The target was a STAS/SEC14 domain-containing protein from Hymenobacteraceae.

Target sequence: MEQQVRLKKVFGDVFFTATRINNGSILYAQWFGVQSVETVKEGGYKMLDMIKEQPCAKLLNCNRNVVGSWDMALDWAESTWTPLMKEAGLRYLAQVLPSSFYATLTIESLIQHIGNDLEIRIFEDNEEAEAWLLSVGK

Starting nanobody, numbered sequentially along the chain: QVQLVEYGGGSVQAGGYLRLSCVASGSLSIFNILGWYRQAPGKERELVASITSGGSTNYADSVKGRFTISRDNAKNTVYLQMNSLKPEDTAVYYCAAAFLFLMPSIYWGQGTQVTVSS

Co-folded model of the target and the binder:
């Protein structure tokens, strides 16, 4: 059984979990509820620490259960988190989005490259996201 | 906080053209997808055109060959060139920007009216 990290707010509500799946080849992260700059950074740095401890090129990042806007940490995520994750070896990012968010984008096969070495792809469900991650970087 | 403002809407006769622009208060370069959506009275909002950070474009079937989306990151602006306009293109047009790293987010402009008369 892969060890799960659970991060909690002051009153005990879990806002983030992360675990290694598929024999450690995929980091599986989930976010829950309303987020703040502090919770986003805490979860983001935890992901980075986990990849540094045991290298992993593949991240499944699930946002299905997030409530509200994330915009307060936008600049940090682009300017700090993403470069650090790439430097630590992240190569493939599967973003699982809420169904309404995914439908709004109307982009079903979006593949984004950040620099020469990070691929981002969006999905509506975790099974499709995991299947894609298993198909790349073999 | 990113704000998007649309410009260039107005009234035009069928067969005419308009160019919409959407100016961001912050850098557009951080967004993975930029797009134009439209909503006619009594209808659901629909995608018109989108462009990714890598330059790939997507168009609604109803506008293919007539509309062109482009971006200028140096000016923090995304454009929609609308040619061969038809009355059914009448709608409020909204600019949108999506950020897909760590925490996905989408931002909307307030909209600009486009009216095409026969």

All structures and changes in binding described here were computed, not measured.

## Mutant 1

With Phe99Trp, Leu102Met and Met103Ser in place, predicted binding fell sharply. In the starting binder's CDR3, Phe99 lay against target Leu74, Ala77 and Glu78, and Met103 against Val40, Trp70 and Ala73. Binder Leu102 filled a hydrophobic pocket of target Trp31, Val40, Met47, Trp76, Ala77 and Trp81. The mutant could not be placed reliably, leaving the cause unresolved.

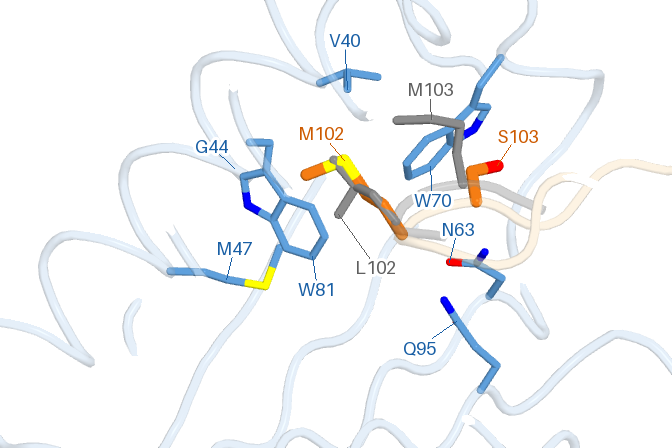
Leu102Met and Met103Ser near target Val40, Met47, Trp70 and Trp81, with old side chains gray, new ones orange and target residues blue. Each close-up shows one of several predicted models, with close polar atoms joined by dashes; the text follows the consensus of the predictions, so the two can differ.

## Mutant 2

Under Asn32Tyr in CDR1 and Thr52His in CDR2, the predicted affinity moved downward. Both binder positions still touched target Gln112, and the histidine added contacts with Leu110 and Ile111, including a hydrogen bond to the Ile111 backbone. These gains did not explain the decline.

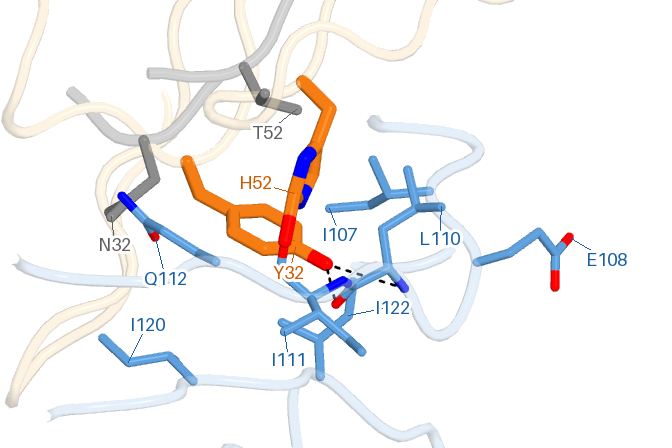
Thr52His and Asn32Tyr near target Leu110, Ile111 and Gln112.

## Mutant 3

Thr52Ala and Ser53Gly came next, and predicted affinity was roughly maintained. Binder residue 52 lost its contact with target Gln112, and residue 53 its hydrogen bond there. Binder Asn32 bonded to Gln112 instead, perhaps compensating. The starting design was retained.

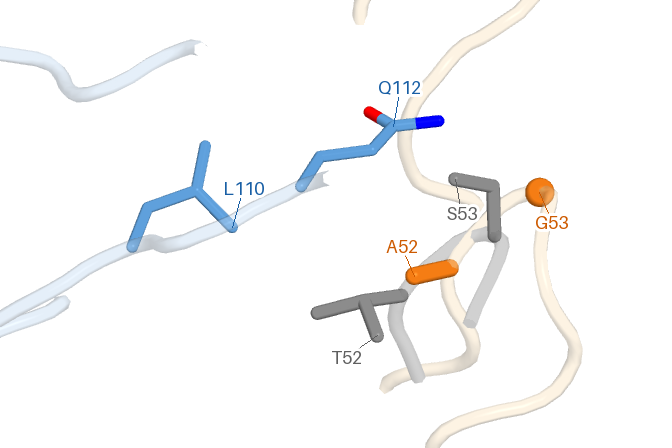
Thr52Ala and Ser53Gly near target Leu110 and Gln112.

## Mutant 4

With Ile33Leu and Leu100Val, predicted binding came out weaker than for the best design so far. In CDR3, valine preserved the backbone hydrogen bond to target Gln95 and the contact with Ile122. In CDR1, leucine lost the hold that Ile33 had on target Leu105 and Leu110, the likelier cost.

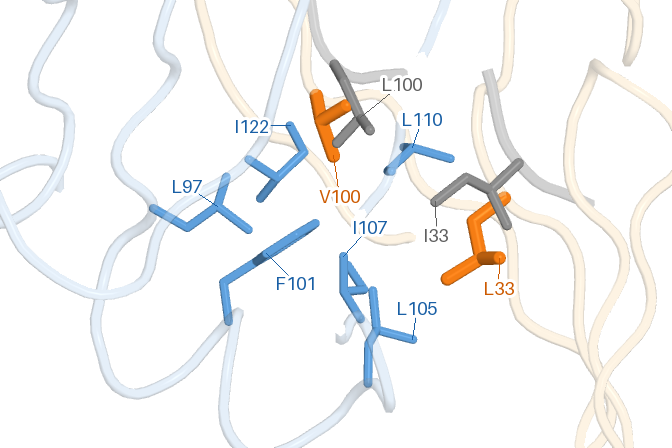
Leu100Val and Ile33Leu near target Leu105, Leu110 and Ile122.

## Mutant 5

For Leu102Val and Ser105Met, the predicted binding outlook was negative. Binder Ser105 had only grazed the target, whereas methionine reached its Ser69, Trp70 and Asp71. The shorter valine, however, lost target Val40, Met47 and Trp76, suggesting an underfilled pocket.

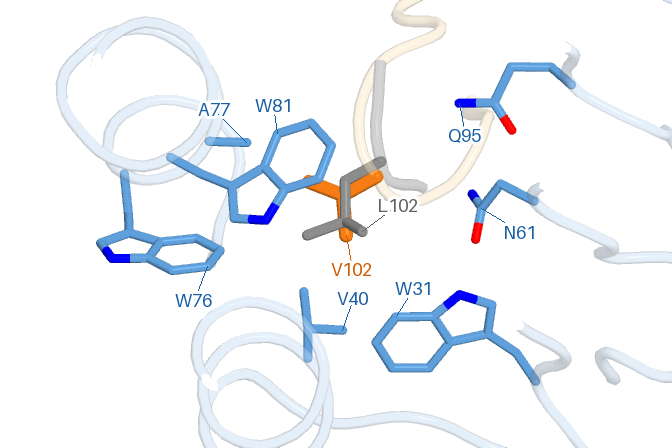
Leu102Val among target Trp31, Val40, Trp76 and Trp81.

## Mutant 6

Ser53Ala, Ala98Gly and Ile106Gly produced much weaker predicted binding. Binder Ser53 had bonded to target Gln112, Ala98 had brushed Leu105, and Ile106 had rested on target Phe101 and Thr104. No dependable pose emerged. The two glycines may have loosened CDR3 while removing nonpolar surface.

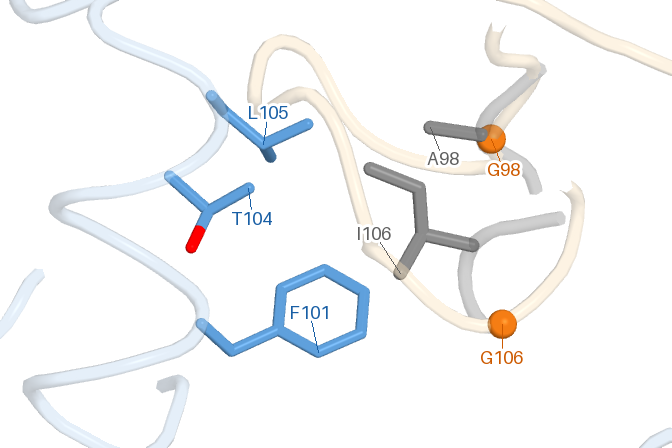
Ile106Gly and Ala98Gly, laid onto the earlier design's pose, near target Phe101, Thr104 and Leu105.

## Mutant 7

With Phe31Trp, Leu102Ile and Ile106Val in place, predicted binding stayed about level. In CDR1, tryptophan made fuller contact with target Leu74. Binder Ile102 kept the pocket contacts except Ala77, while Val106 traded target Phe101 and Thr104 for Leu105. The pocket apparently tolerated an isomer of leucine, but none of the three was carried forward.

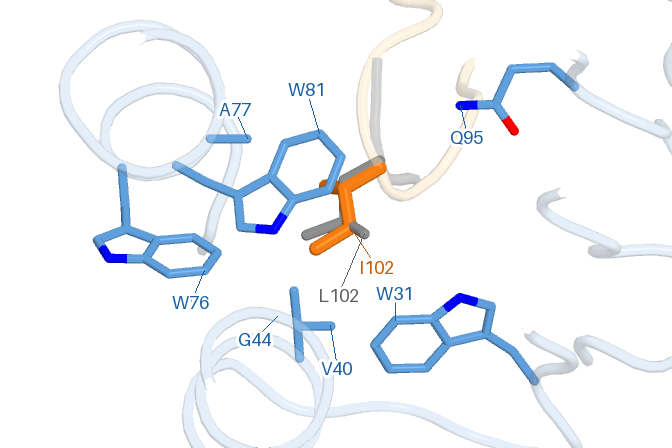
Leu102Ile among target Trp31, Val40, Trp76 and Trp81.

## Mutant 8

Under Ala98Phe and Phe101Ile, the predicted affinity moved upward. Where alanine had scarcely reached target Leu105, the binder's new ring covered target Phe101, Thr104 and Leu105, plausibly burying more nonpolar surface. Binder residue 101 kept target Ile120 and gained Trp81, giving up Glu78, Ile114 and a backbone hydrogen bond to Gln95.

The backbone of binder Leu102, already bonded to target Asn61, added hydrogen bonds to Asn63 and Gln95. This mutant became the best design so far, though neither replacement could be credited alone.

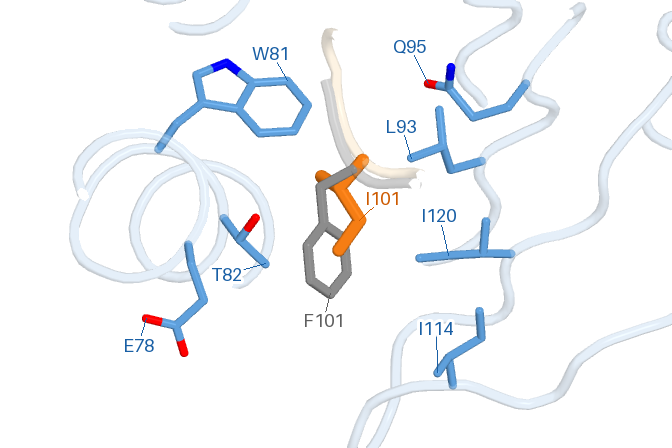
Phe101Ile near target Trp81, Gln95, Ile114 and Ile120.

## Mutant 9

Phe98Ala, Pro104Gly and Ser105Pro followed, and predicted affinity worsened greatly. They removed the binder's new ring, a proline seated against target Asn63, Leu97 and Phe101, and a serine bonded to the backbone of target Trp70. The resulting pose was too uncertain to read, but moving a proline could have reshaped the loop.

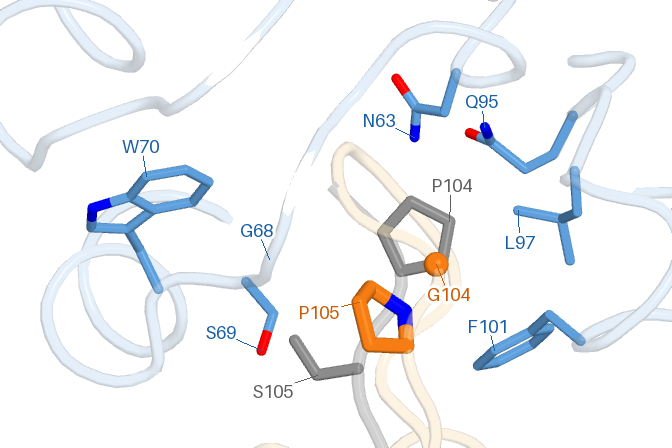
Pro104Gly and Ser105Pro near target Asn63, Trp70, Leu97 and Phe101.

## Mutant 10

With Phe99Lys, Met103Asn and Pro104Lys, predicted binding came out far weaker than for the best design so far. All three binder residues had occupied largely nonpolar sites, Met103 now lying among target Trp31, Gln35, Val40, Val66 and Trp70. No credible complex was obtained, possibly because polar and charged groups are costly to bury there.

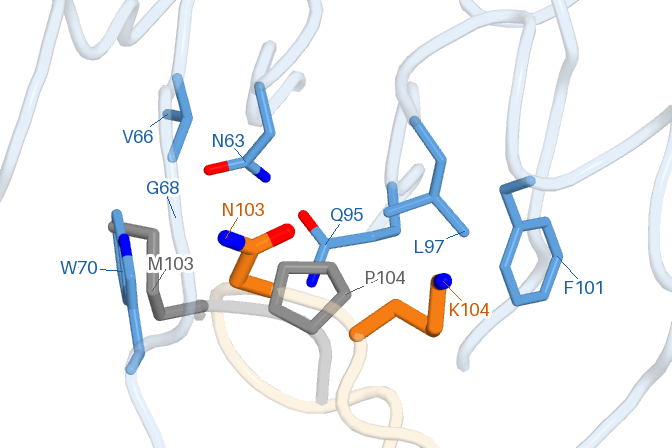
Met103Asn and Pro104Lys near target Val66, Trp70, Leu97 and Phe101.

## Mutant 11

For Ile101Thr and Pro104Trp, the modelled binding outlook was unfavorable. Threonine regained the backbone bond to target Gln95 but lost Trp81, while tryptophan added target Pro98 to the proline's contacts. The binder shifted, perhaps to accommodate the bulk, and its Tyr37 and Phe98 lost contact with target Thr104, as did its Leu47 with Thr106.

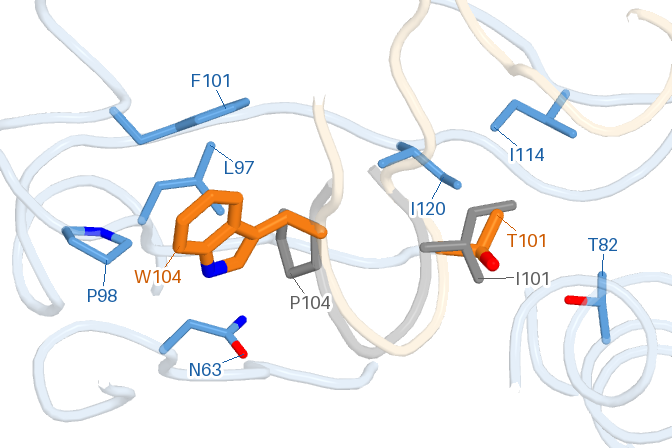
Ile101Thr and Pro104Trp near target Leu97, Pro98, Phe101 and Ile120.

## Mutant 12

What Ser53Arg and Phe99Tyr produced was tighter predicted binding. Binder Ser53 had by then no lasting contact, whereas arginine formed a salt bridge with target Glu78. Tyrosine kept a ring against target Leu74 and Ala77 and added a hydrogen bond to the same glutamate. The acidic side chain thus gained two complementary partners, a plausible source of the improvement. Both replacements were carried forward.

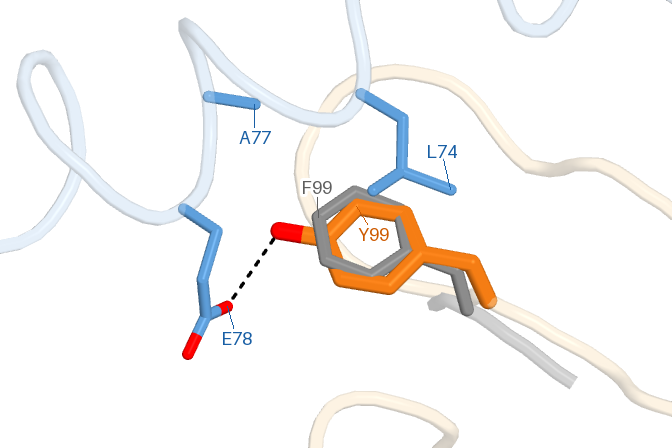
Phe99Tyr beside target Leu74, Ala77 and Glu78.

## Mutant 13

With Tyr99Glu and Leu100Val in place, computed binding fell steeply. Valine gained a backbone bond to target Gln95 and exchanged Leu97 for Ile122. Glutamate retained only target Leu74, and both the tyrosine's hydrogen bond and the salt bridge from binder Arg53 disappeared. Repulsion from target Glu78 probably contributed.

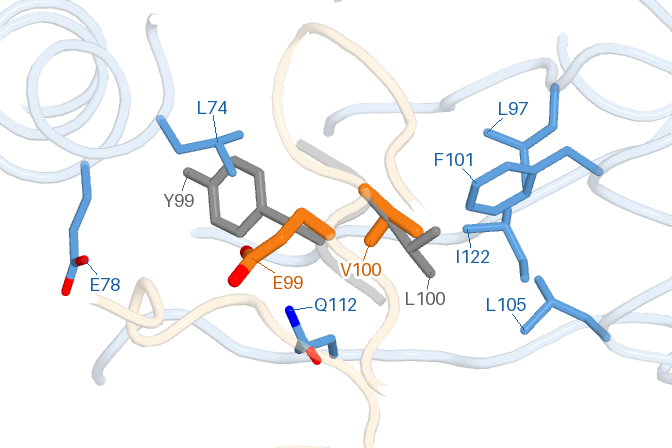
Leu100Val and Tyr99Glu near target Leu74, Glu78, Leu97 and Ile122.

## Mutant 14

Under Ile33Leu, Tyr99Phe and Leu102Ala, the predicted affinity moved far downward. Binder Leu33 hardly reached target Leu105, and Phe99 lacked the hydroxyl that had bonded to Glu78. Alanine touched only Trp81 of the target's pocket and lost the backbone bonds to Asn63 and Gln95. The emptied pocket was probably the heaviest loss.

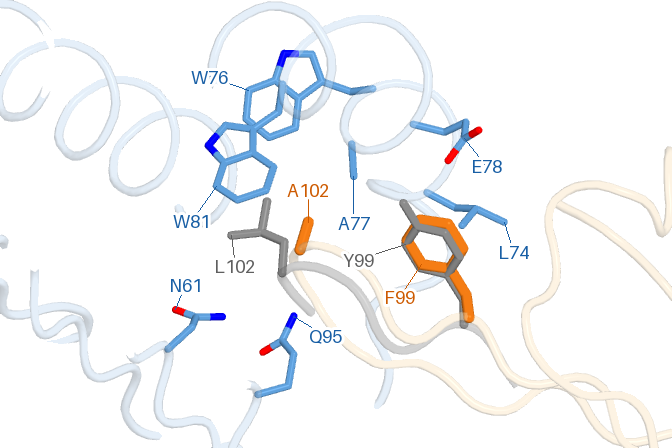
Leu102Ala and Tyr99Phe near target Leu74, Glu78, Trp76 and Trp81.

## Mutant 15

Leu28Ile, Leu100Val and Ile106Leu were combined, and predicted affinity improved. Binder residue 28, in CDR1, had no stable contact before or after. Valine kept target Leu97 and Phe101 while adding Ile122 and a backbone bond to Gln95. Binder Leu106 stayed against target Phe101, left Thr104 and formed a hydrogen bond with Trp70, backbone to backbone.

This mutant became the best design so far. Leu100Val had also appeared in two weaker mutants, so its accompanying replacements evidently mattered.

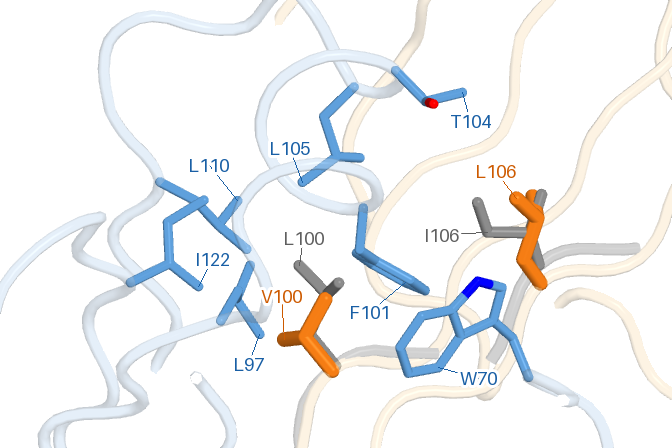
Leu100Val and Ile106Leu near target Trp70, Leu97, Phe101 and Ile122.

## Mutant 16

With Leu102Phe and Ser105Pro, modelled binding came out much weaker than for the best design so far. Phenylalanine touched the same pocket residues but lost the backbone bond to target Gln95. Proline settled against target Asp71 and Leu74, which serine had only skimmed. The contacts hardly explained so large a fall, although pocket crowding or loop strain might have.

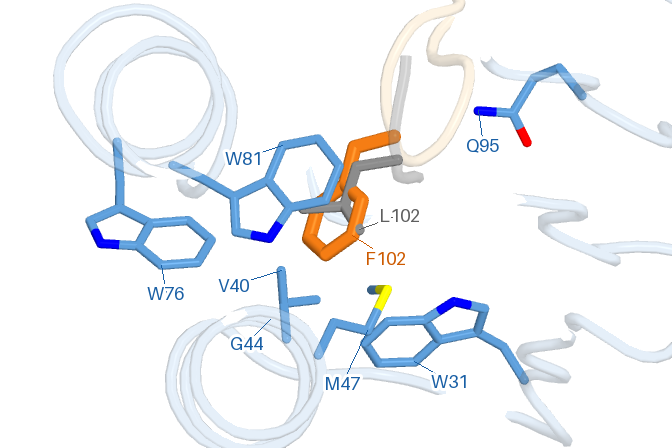
Leu102Phe among target Trp31, Met47, Trp76, Trp81 and Gln95.

## Mutant 17

For Phe31Leu, Ile33Leu and Ser50Asp, the predicted binding outlook was strongly negative. Binder residue 31 lost target Leu74, and residue 33 lost Leu105 and Ile107, keeping only Leu110. In CDR2, aspartate made no persistent contact where serine had brushed target Ile107. Framework Tyr37 also lost its bond to the backbone of target Thor104's helix segment at Thr104. Thinner hydrophobic contact may have contributed.

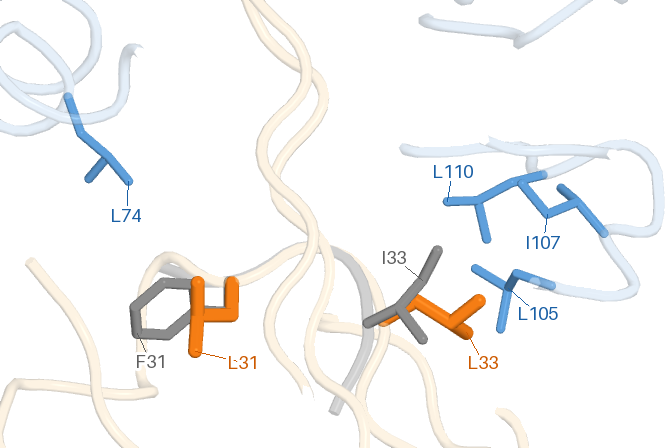
Ile33Leu and Phe31Leu near target Leu74, Leu105, Ile107 and Leu110.

## The resulting design

Mutant 15 was best overall, with far stronger predicted binding than the start. It carried Leu28Ile, Ser53Arg, Ala98Phe, Phe99Tyr, Leu100Val, Phe101Ile and Ile106Leu.

Final sequence: QVQLVEYGGGSVQAGGYLRLSCVASGSISIFNILGWYRQAPGKERELVASITRGGSTNYADSVKGRFTISRDNAKNTVYLQMNSLKPEDTAVYYCAAFYVILMPSLYWGQGTQVTVSS

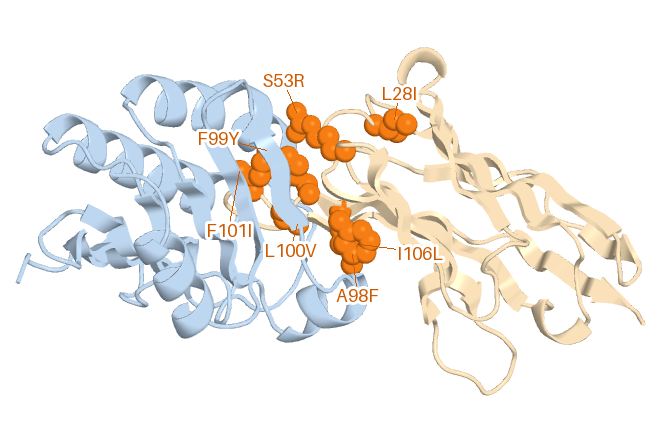
The whole final complex, with the target pale blue, the binder pale orange and side chains differing from the start as orange spheres.

The predictions favored an interface carried by a largely hydrophobic CDR3. Binder position 102 suited leucine, with isoleucine apparently tolerated, filling the pocket around target Trp31, Trp76 and Trp81 while its backbone bonded to Asn61, Asn63 and Gln95. Around it, the best design had an aromatic ring at 98, aliphatic side chains at 100, 101 and 106, and the original Met103 and Pro104. Target Glu78 was best served by a hydrogen-bonding ring at binder position 99 and a positive charge at 53. Binder Ile33 covered the patch at target Leu105 and Leu110 better than leucine in every comparison.

The predictions disfavored mutants with smaller or aromatic residues at binder position 102, charges at 99, polar residues at 103, replacements of Pro104, proline at 105 or glycines in CDR3. Every replacement was tested alongside others, so these preferences remained inferences from combinations.